Researcher: How does a nanobody grip a surface where exposed hydrophobic side chains lie among charged ones and bare loop backbone? That is the problem posed by the Toprim domain of RecR from Levilactobacillus brevis.

The target is: THVLVVEQPKDIMVMEKMKEYHGLYHVLHGVMSPIEGKGPEDLNIASLINRLQQNPNIKEVIIATNATPEGEATAMYLSRLIKPAGIKVTRLAHGLS

The starting nanobody is: EVQLVESGGGTVQPGGSLRLSCEVSGTDFDKIDTGWDRQAPGKQRELVATIVGKSFKVYADSVKGRFAISRDKDKNTVYLEMNNLKPEDTAVYYCDVFYRDRAINRWVLSWGQGTQVTVSS

The two are predicted to dock like this:
Amino acid sequence: THVLVVEQPKDIMVMEKMKEYHGLYHVLHGVMSPIEGKGPEDLNIASLINRLQQNPNIKEVIIATNATPEGEATAMYLSRLIKPAGIKVTRLAHGLS
Amino acid sequence: EVQLVESGGGTVQPGGSLRLSCEVSGTDFDKIDTGWDRQAPGKQRELVATIVGKSFKVYADSVKGRFAISRDKDKNTVYLEMNNLKPEDTAVYYCDVFYRDRAINRWVLSWGQGTQVTVSS
């Protein structure tokens, strides 16, 4: 089972229109943004990690934050937290926006 | 400037226990993620444990059930309790912090100098 991590709820509609992804979604509601003062505690990151810990059938997390400095920083942070649990982490090359 | 001082490493026999400490200064302890990485000879550095936010703990599968991370706000210190140690736990252990560096306006991961843990029979 896969979880696709997106920045905003609207990103789910973008991915659904492509009709190539059939797994679960997790919405962060933003990215880590130094300018806006948004850090990991301001995003749905703890809930993502808890979800992964409670659902051992999830074997891969696909990170689809945008290809911006903030999106890449968020992806790297998540990858660092998730990979040690033996879960495959894949970065979507271009994001969704 | 953020400073990290690790201590508590040493040599123990398999099955033994150690407690690592890391004193953090130069930043607001309440606004950082704290954790521990390790690097064994010939291997890549890996995350061992971290506290996400103020209290949500994440562990690598290889140490879950044996290691416990905690923090003491009054002492600006993060701890790693290591129990039932195995030869494969032999590594240099690094305290890490993830914080916002306001001077360069970026989120930064920093490490300390490291403390050696050796598990040998």
């Amino acid at each position: 089972t896969h979880v696709l991590v997106v920045e905003q709820p609207k990103d789910i509609m973008v991915m659904e229109k492509m009709k190539e992804y059939h797994g679960l979604y997790h919405v962060l509601h933003g990215v880590m943004s130094p300018i806006e003062g948004k850090g990991p505690e301001d995003l749905n990151i703890a809930s993502l990690i808890n979800r992964l810990q409670q659902n051992p059938n999830i074997k891969e997390v696909i990170i689809a934050t945008n290809a911006t400095p903030e999106g890449e920083a968020t992806a790297m942070y998540l990858s660092r937290l998730i990979k040690p649990a033996g879960i495959k982490v894949t970065r979507l090359a271009h994001g969704l926006s | 400037e953020v400073q990290l001082v690790e201590s508590g490493g040493g040599t123990v026999q398999p099955g033994g226990s150690l407690r690592l400490s890391c004193e953090v200064s130069g930043t607001d302890f309440d606004k950082i993620d704290t954790g521990w990485d390790r690097q064994a000879p010939g291997k890549q550095r890996e995350l061992v444990a971290t506290i996400v936010g103020k209290s949500f703990k994440v562990y690598a599968d290889s140490v879950k059930g044996r290691f416990a991370i905690s923090r003491d706000k009054d002492k600006n210190t993060v701890y790693l309790e290591m129990n039932n140690l195995k030869p494969e736990d032999t590594a240099v252990y690094y305290c890490d912090v993830f914080y916002r560096d306001r001077a360069i306006n970026r989120w930064v991961l920093s490490w300390g100098q490291g403390t050696q843990v050796t598990v040998s029979s």

Modeller: Every structure and binding verdict here is a prediction from a modelled interface, with nothing measured. Numbering runs sequentially along each chain, with no antibody scheme.

Researcher: My colleague thinks Asp33Ile, in the binder's CDR1, binds more poorly than the start. Is that so?

Modeller: Yes, predicted binding is far weaker. Asp33 hydrogen-bonds to the target's Tyr77, while the isoleucine variant has no reliable pose. A polar side chain may suit this spot better.

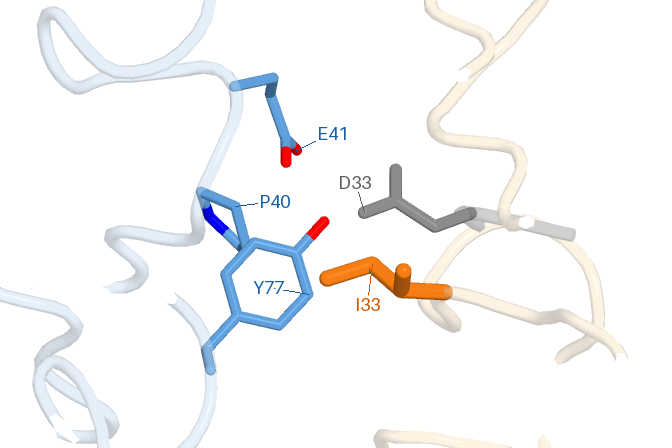
Asp33Ile near Pro40, Glu41 and Tyr77, with the old side chain gray, the new one orange and target residues blue. Each close-up shows one of several predicted models, with close polar atoms joined by dashes; some don't hold up in repeat predictions, and the text doesn't count them.

Researcher: Would Val52Trp, in CDR2, be a stronger or weaker candidate?

Modeller: Much weaker, by prediction. Val52 rests against the target's Leu81, and with tryptophan the binding mode becomes uncertain. The indole is probably too large for the space.

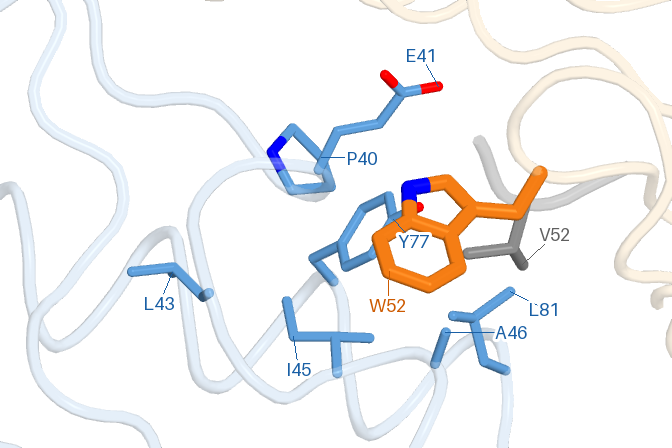
Val52Trp laid onto the earlier design's pose, near Pro40, Glu41, Tyr77 and Leu81.

Researcher: Would Phe98Glu with Arg100Thr, both in CDR3, help or hurt?

Modeller: They are predicted to hurt. Phe98 lies against the target's Met32, Pro40 and Tyr77, while Arg100 touches Pro34 and hydrogen-bonds to its backbone. The variant cannot be placed confidently. A charge on that hydrophobic patch is a plausible cause, but the two changes cannot be separated here.

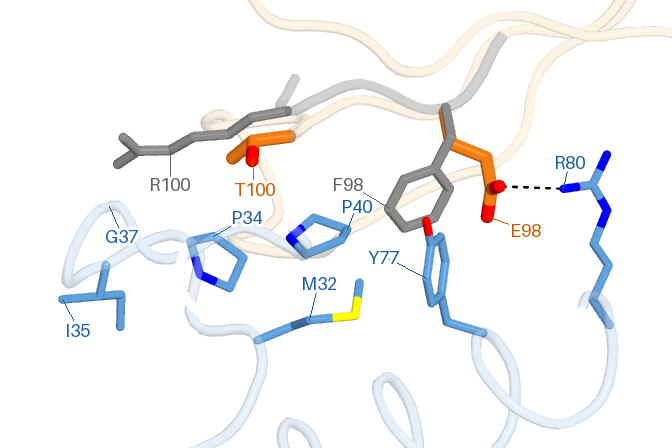
Phe98Glu and Arg100Thr near Met32, Pro34, Pro40 and Tyr77.

Researcher: Is Trp107Asn, in CDR3, an improvement or a regression?

Modeller: A large predicted regression. Trp107 spreads across the target's Met32, Pro34, Lys38, Gly39 and Pro40, and hydrogen-bonds to the Lys38 backbone. No dependable pose emerges with asparagine, presumably because a small amide cannot cover that surface.

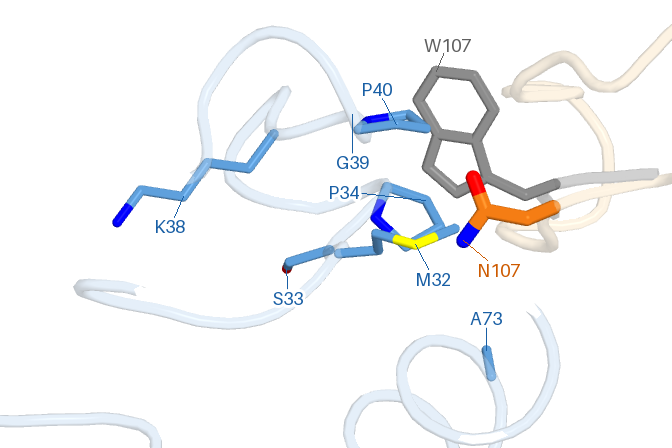
Trp107Asn near Met32, Pro34, Lys38, Gly39 and Pro40.

Researcher: Is Val58Leu, in CDR2, deleterious?

Modeller: Yes, in the model. Val58 only grazes the target's Ile49, Gln53 and Leu81, whereas leucine packs against Ile49 and Leu81. That closer contact does not explain the loss.

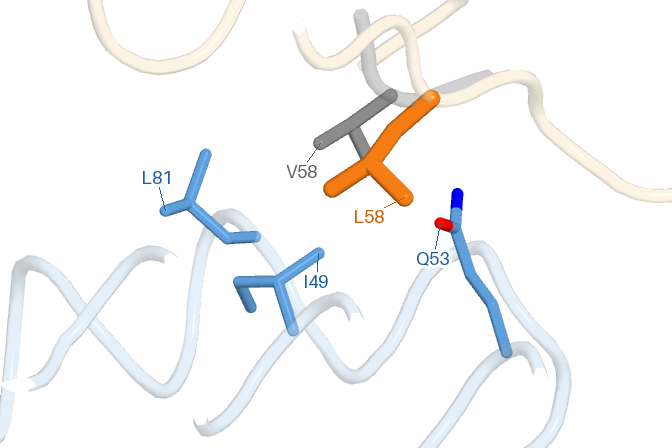
Val58Leu near Ile49, Gln53 and Leu81.

Researcher: My colleague expects Val52Ile to bind more poorly than the current lead. Do you agree?

Modeller: No, predicted binding is comparable. Valine's packing on the target's Leu81 gives way to light contact with Pro40, Glu41, Tyr77 and Leu81. An extra carbon seems to fit, so the start remains the lead.

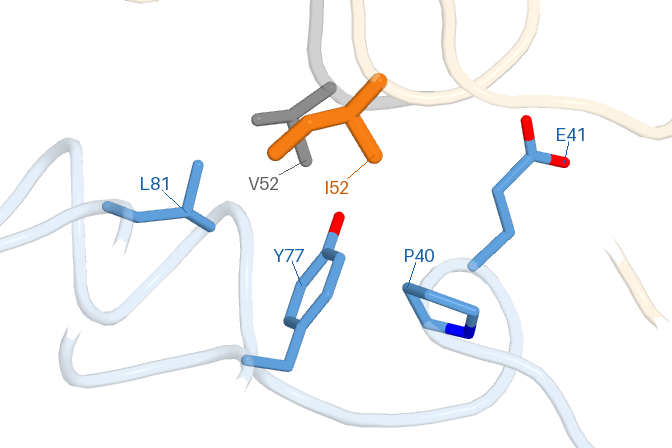
Val52Ile near Pro40, Glu41, Tyr77 and Leu81.

Researcher: Does Arg106Leu, in CDR3, make a stronger or weaker candidate?

Modeller: Weaker, the prediction says. Arg106 merely brushes the target's Pro34, yet the leucine variant has no trustworthy pose. So slight a contact offers little explanation.

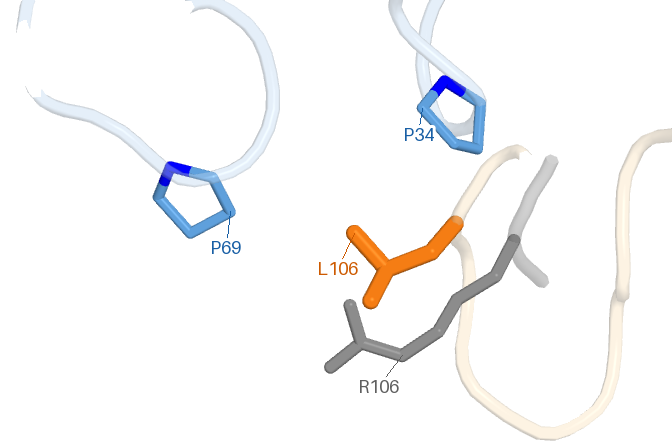
Arg106Leu near Pro34 and Pro69.

Researcher: Would Phe56Trp, in CDR2, help or hurt?

Modeller: It is expected to hurt. Phe56 sits on the target's helical residues Ile49 and Asn50, and with tryptophan the placement is unresolved. The larger ring may fit that helix poorly.

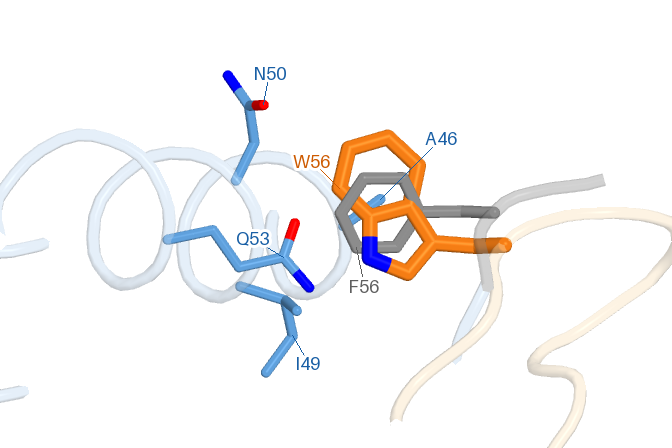
Phe56Trp near Ala46, Ile49, Asn50 and Gln53.

Researcher: Is Leu109Tyr, in CDR3, an improvement or a regression?

Modeller: Neither; it is predicted to perform on par. Leu109 packs against the target's Arg80, and tyrosine does the same while adding a hydrogen bond. That bond may merely replace one to water. Leucine stays.

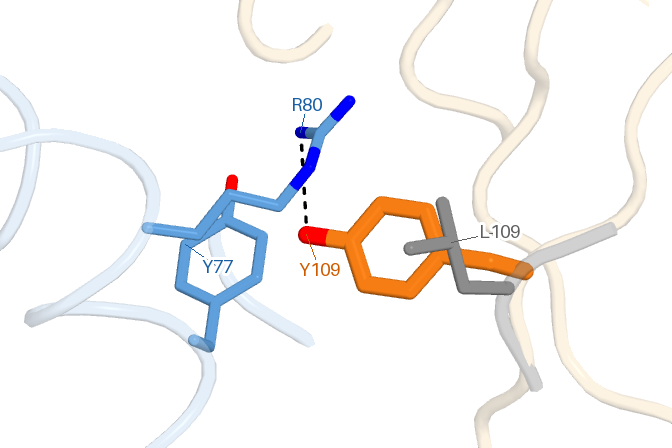
Leu109Tyr near Tyr77 and Arg80.

Researcher: Is Gly53His, in CDR2, deleterious?

Modeller: No, it is neutral in the model. Gly53 scarcely reaches the target's Glu41, while histidine packs on Pro40 and Glu41 and hydrogen-bonds to their backbone. However, the binder's Trp107 loses its bond and packing with Lys38, which may cancel the gain. The lead is unchanged.

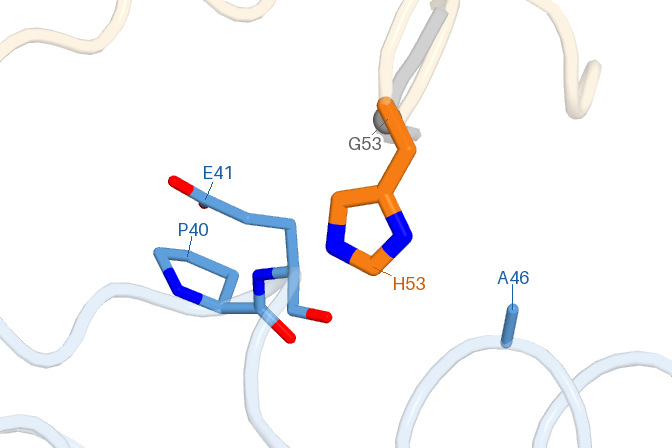
Gly53His near Pro40, Glu41 and Ala46.

Researcher: Does Arg100Ala bind more poorly, as my colleague thinks?

Modeller: No, it is predicted to bind more strongly and becomes the current lead. Alanine keeps the packing on the target's Pro34 but gives up arginine's hydrogen bond to its backbone. The binder's Asn105 also leaves Pro34, and Trp107 leaves Lys38. These losses do not explain the gain, though a long, flexible side chain may be costly to hold here.

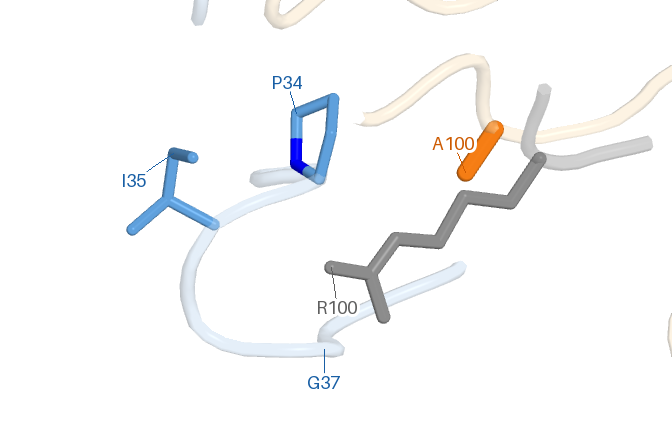
Arg100Ala near Pro34, Ile35 and Gly37.

Researcher: With Ala100 in place, is Arg106Leu a stronger or weaker candidate?

Modeller: Stronger, by prediction, and it is carried forward. Where arginine skims the target's Pro34, leucine packs on Pro69 and Glu70. The binder's Arg102 now touches Pro34 and bonds to its backbone, and Asp33 gains contact with Pro40. The same change hurts alongside Arg100, so alanine perhaps lets the loop settle differently.

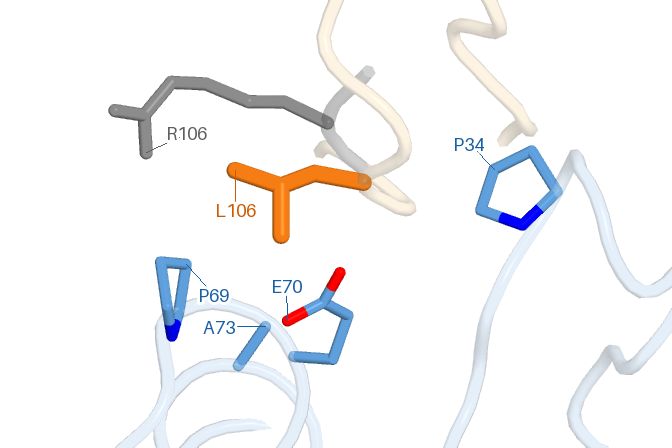
Arg106Leu near Pro34, Pro69, Glu70 and Ala73.

Researcher: Would Phe98Leu help or hurt?

Modeller: It helps in the model and joins the lead. Leucine retains phenylalanine's contacts with the target's Pro40 and Tyr77 but drops Met32. The patch evidently needs no aromatic ring, although the contacts do not show why leucine is preferred.

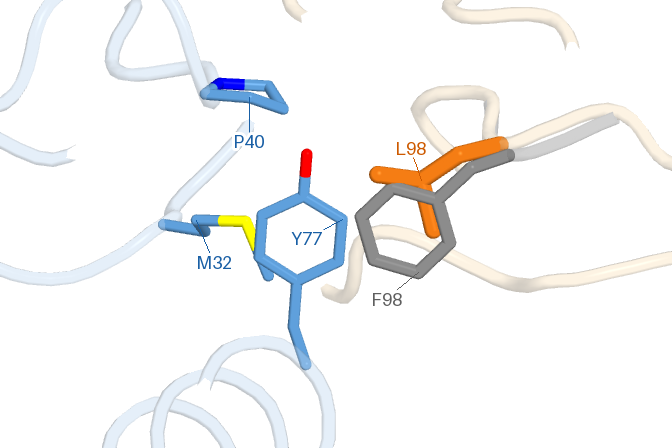
Phe98Leu near Met32, Pro40 and Tyr77.

Researcher: Is Val52Thr an improvement or a regression?

Modeller: A predicted regression. In the current lead, Val52 packs on the target's Pro40. Threonine instead touches and hydrogen-bonds to Glu41, which the binder's Lys54 also meets. Meanwhile the binder's Asp33 and Leu98 lose Pro40, and Val58 loses Ile49. The polar contact apparently fails to repay the lost packing.

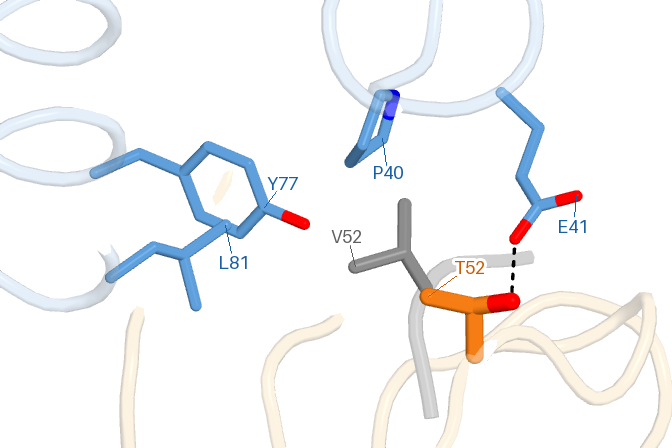
Val52Thr near Pro40, Glu41, Tyr77 and Leu81.

Researcher: Is the reversion Leu106Arg deleterious?

Modeller: Yes, according to the prediction. Leucine's packing on the target's Pro69 and Glu70 gives way to glancing contact with Pro34 and Pro69. The binder's Leu98 loses Pro40, and hydrogen bonds present in the lead disappear, from Asn105 to the target's Ser33 and from Trp107 to the Lys38 backbone. Leucine seems to help seat the whole loop in this background, and it stays.

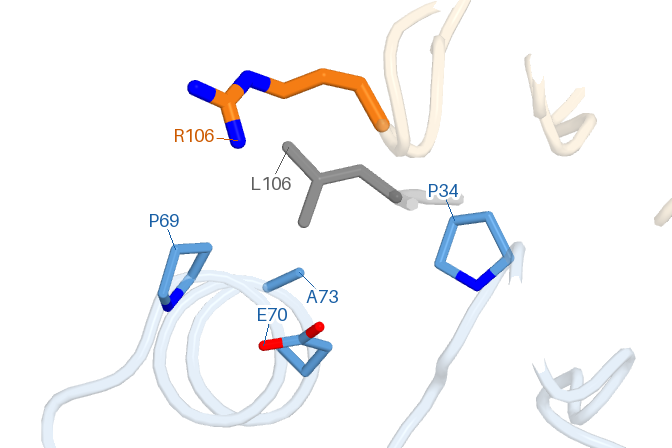
Leu106Arg near Pro34, Pro69, Glu70 and Ala73.

Researcher: My colleague thinks Asp33Asn with Val52Ile binds more poorly than the current lead. What is your opinion?

Modeller: The pair is predicted to bind more strongly and becomes the lead. Asp33 packs on the target's Pro40 and bonds to Tyr77, whereas asparagine only grazes them, so that bond appears dispensable. Isoleucine keeps valine's Pro40 contact and adds Glu41, while the binder's Leu47 loses Pro84. Val52Ile alone is neutral in the starting background, and neither change can be given the credit here.

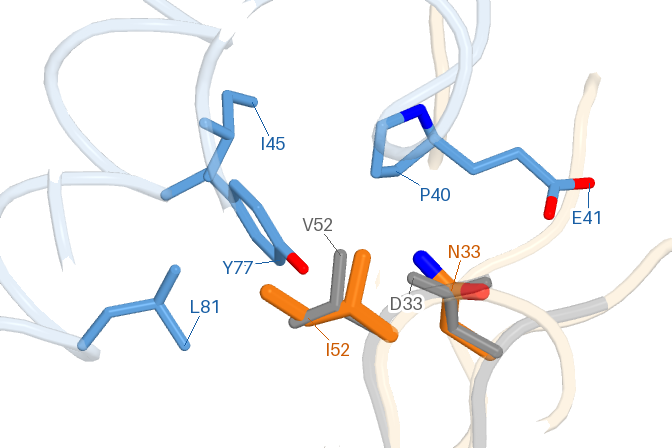
Asp33Asn and Val52Ile near Pro40, Glu41, Tyr77 and Leu81.

Researcher: Which design is best overall?

Modeller: That one, with far stronger predicted binding than the start and a confidently modelled interface. It carries Asp33Asn, Val52Ile, Phe98Leu, Arg100Ala and Arg106Leu.

Its sequence is: EVQLVESGGGTVQPGGSLRLSCEVSGTDFDKINTGWDRQAPGKQRELVATIIGKSFKVYADSVKGRFAISRDKDKNTVYLEMNNLKPEDTAVYYCDVLYADRAINLWVLSWGQGTQVTVSS

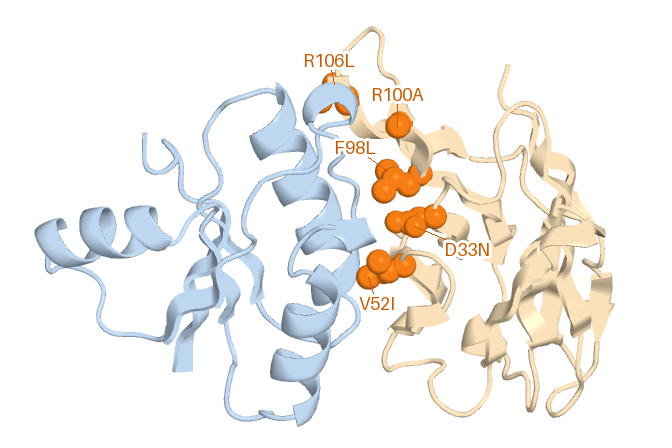
The whole final complex, with the target pale blue, the binder pale orange and side chains that differ from the start as orange spheres.

Researcher: What does this target want from a binder?

Modeller: The predictions favor hydrophobic cover for the target's loop and helix around Pro34 and Pro40. On the binder, that means broad Trp107 across both prolines, Leu98 against Pro40 and Tyr77, and valine or isoleucine at 52. Small Ala100 suits Pro34, and with it in place Leu106 is favored against Pro69 and Glu70. Phe56 and Val58 cover the target's Ile49, and position 33 seems to prefer a polar side chain.

The modelled interface also uses salt bridges from the binder's Asp37 and Asp96 to the target's Arg80, a backbone bond from Asp61 to Pro84, and hydrogen bonds from Arg102 and Asn105 to the loop around Pro34, though no variant tests these. Leucine or tyrosine at 109 can lie against Arg80.

The predictions argue against tryptophan at 52 or 56, leucine at 58, isoleucine at 33, threonine at 52 and asparagine at 107. They also caution against prizing an added hydrogen bond when packing is lost elsewhere.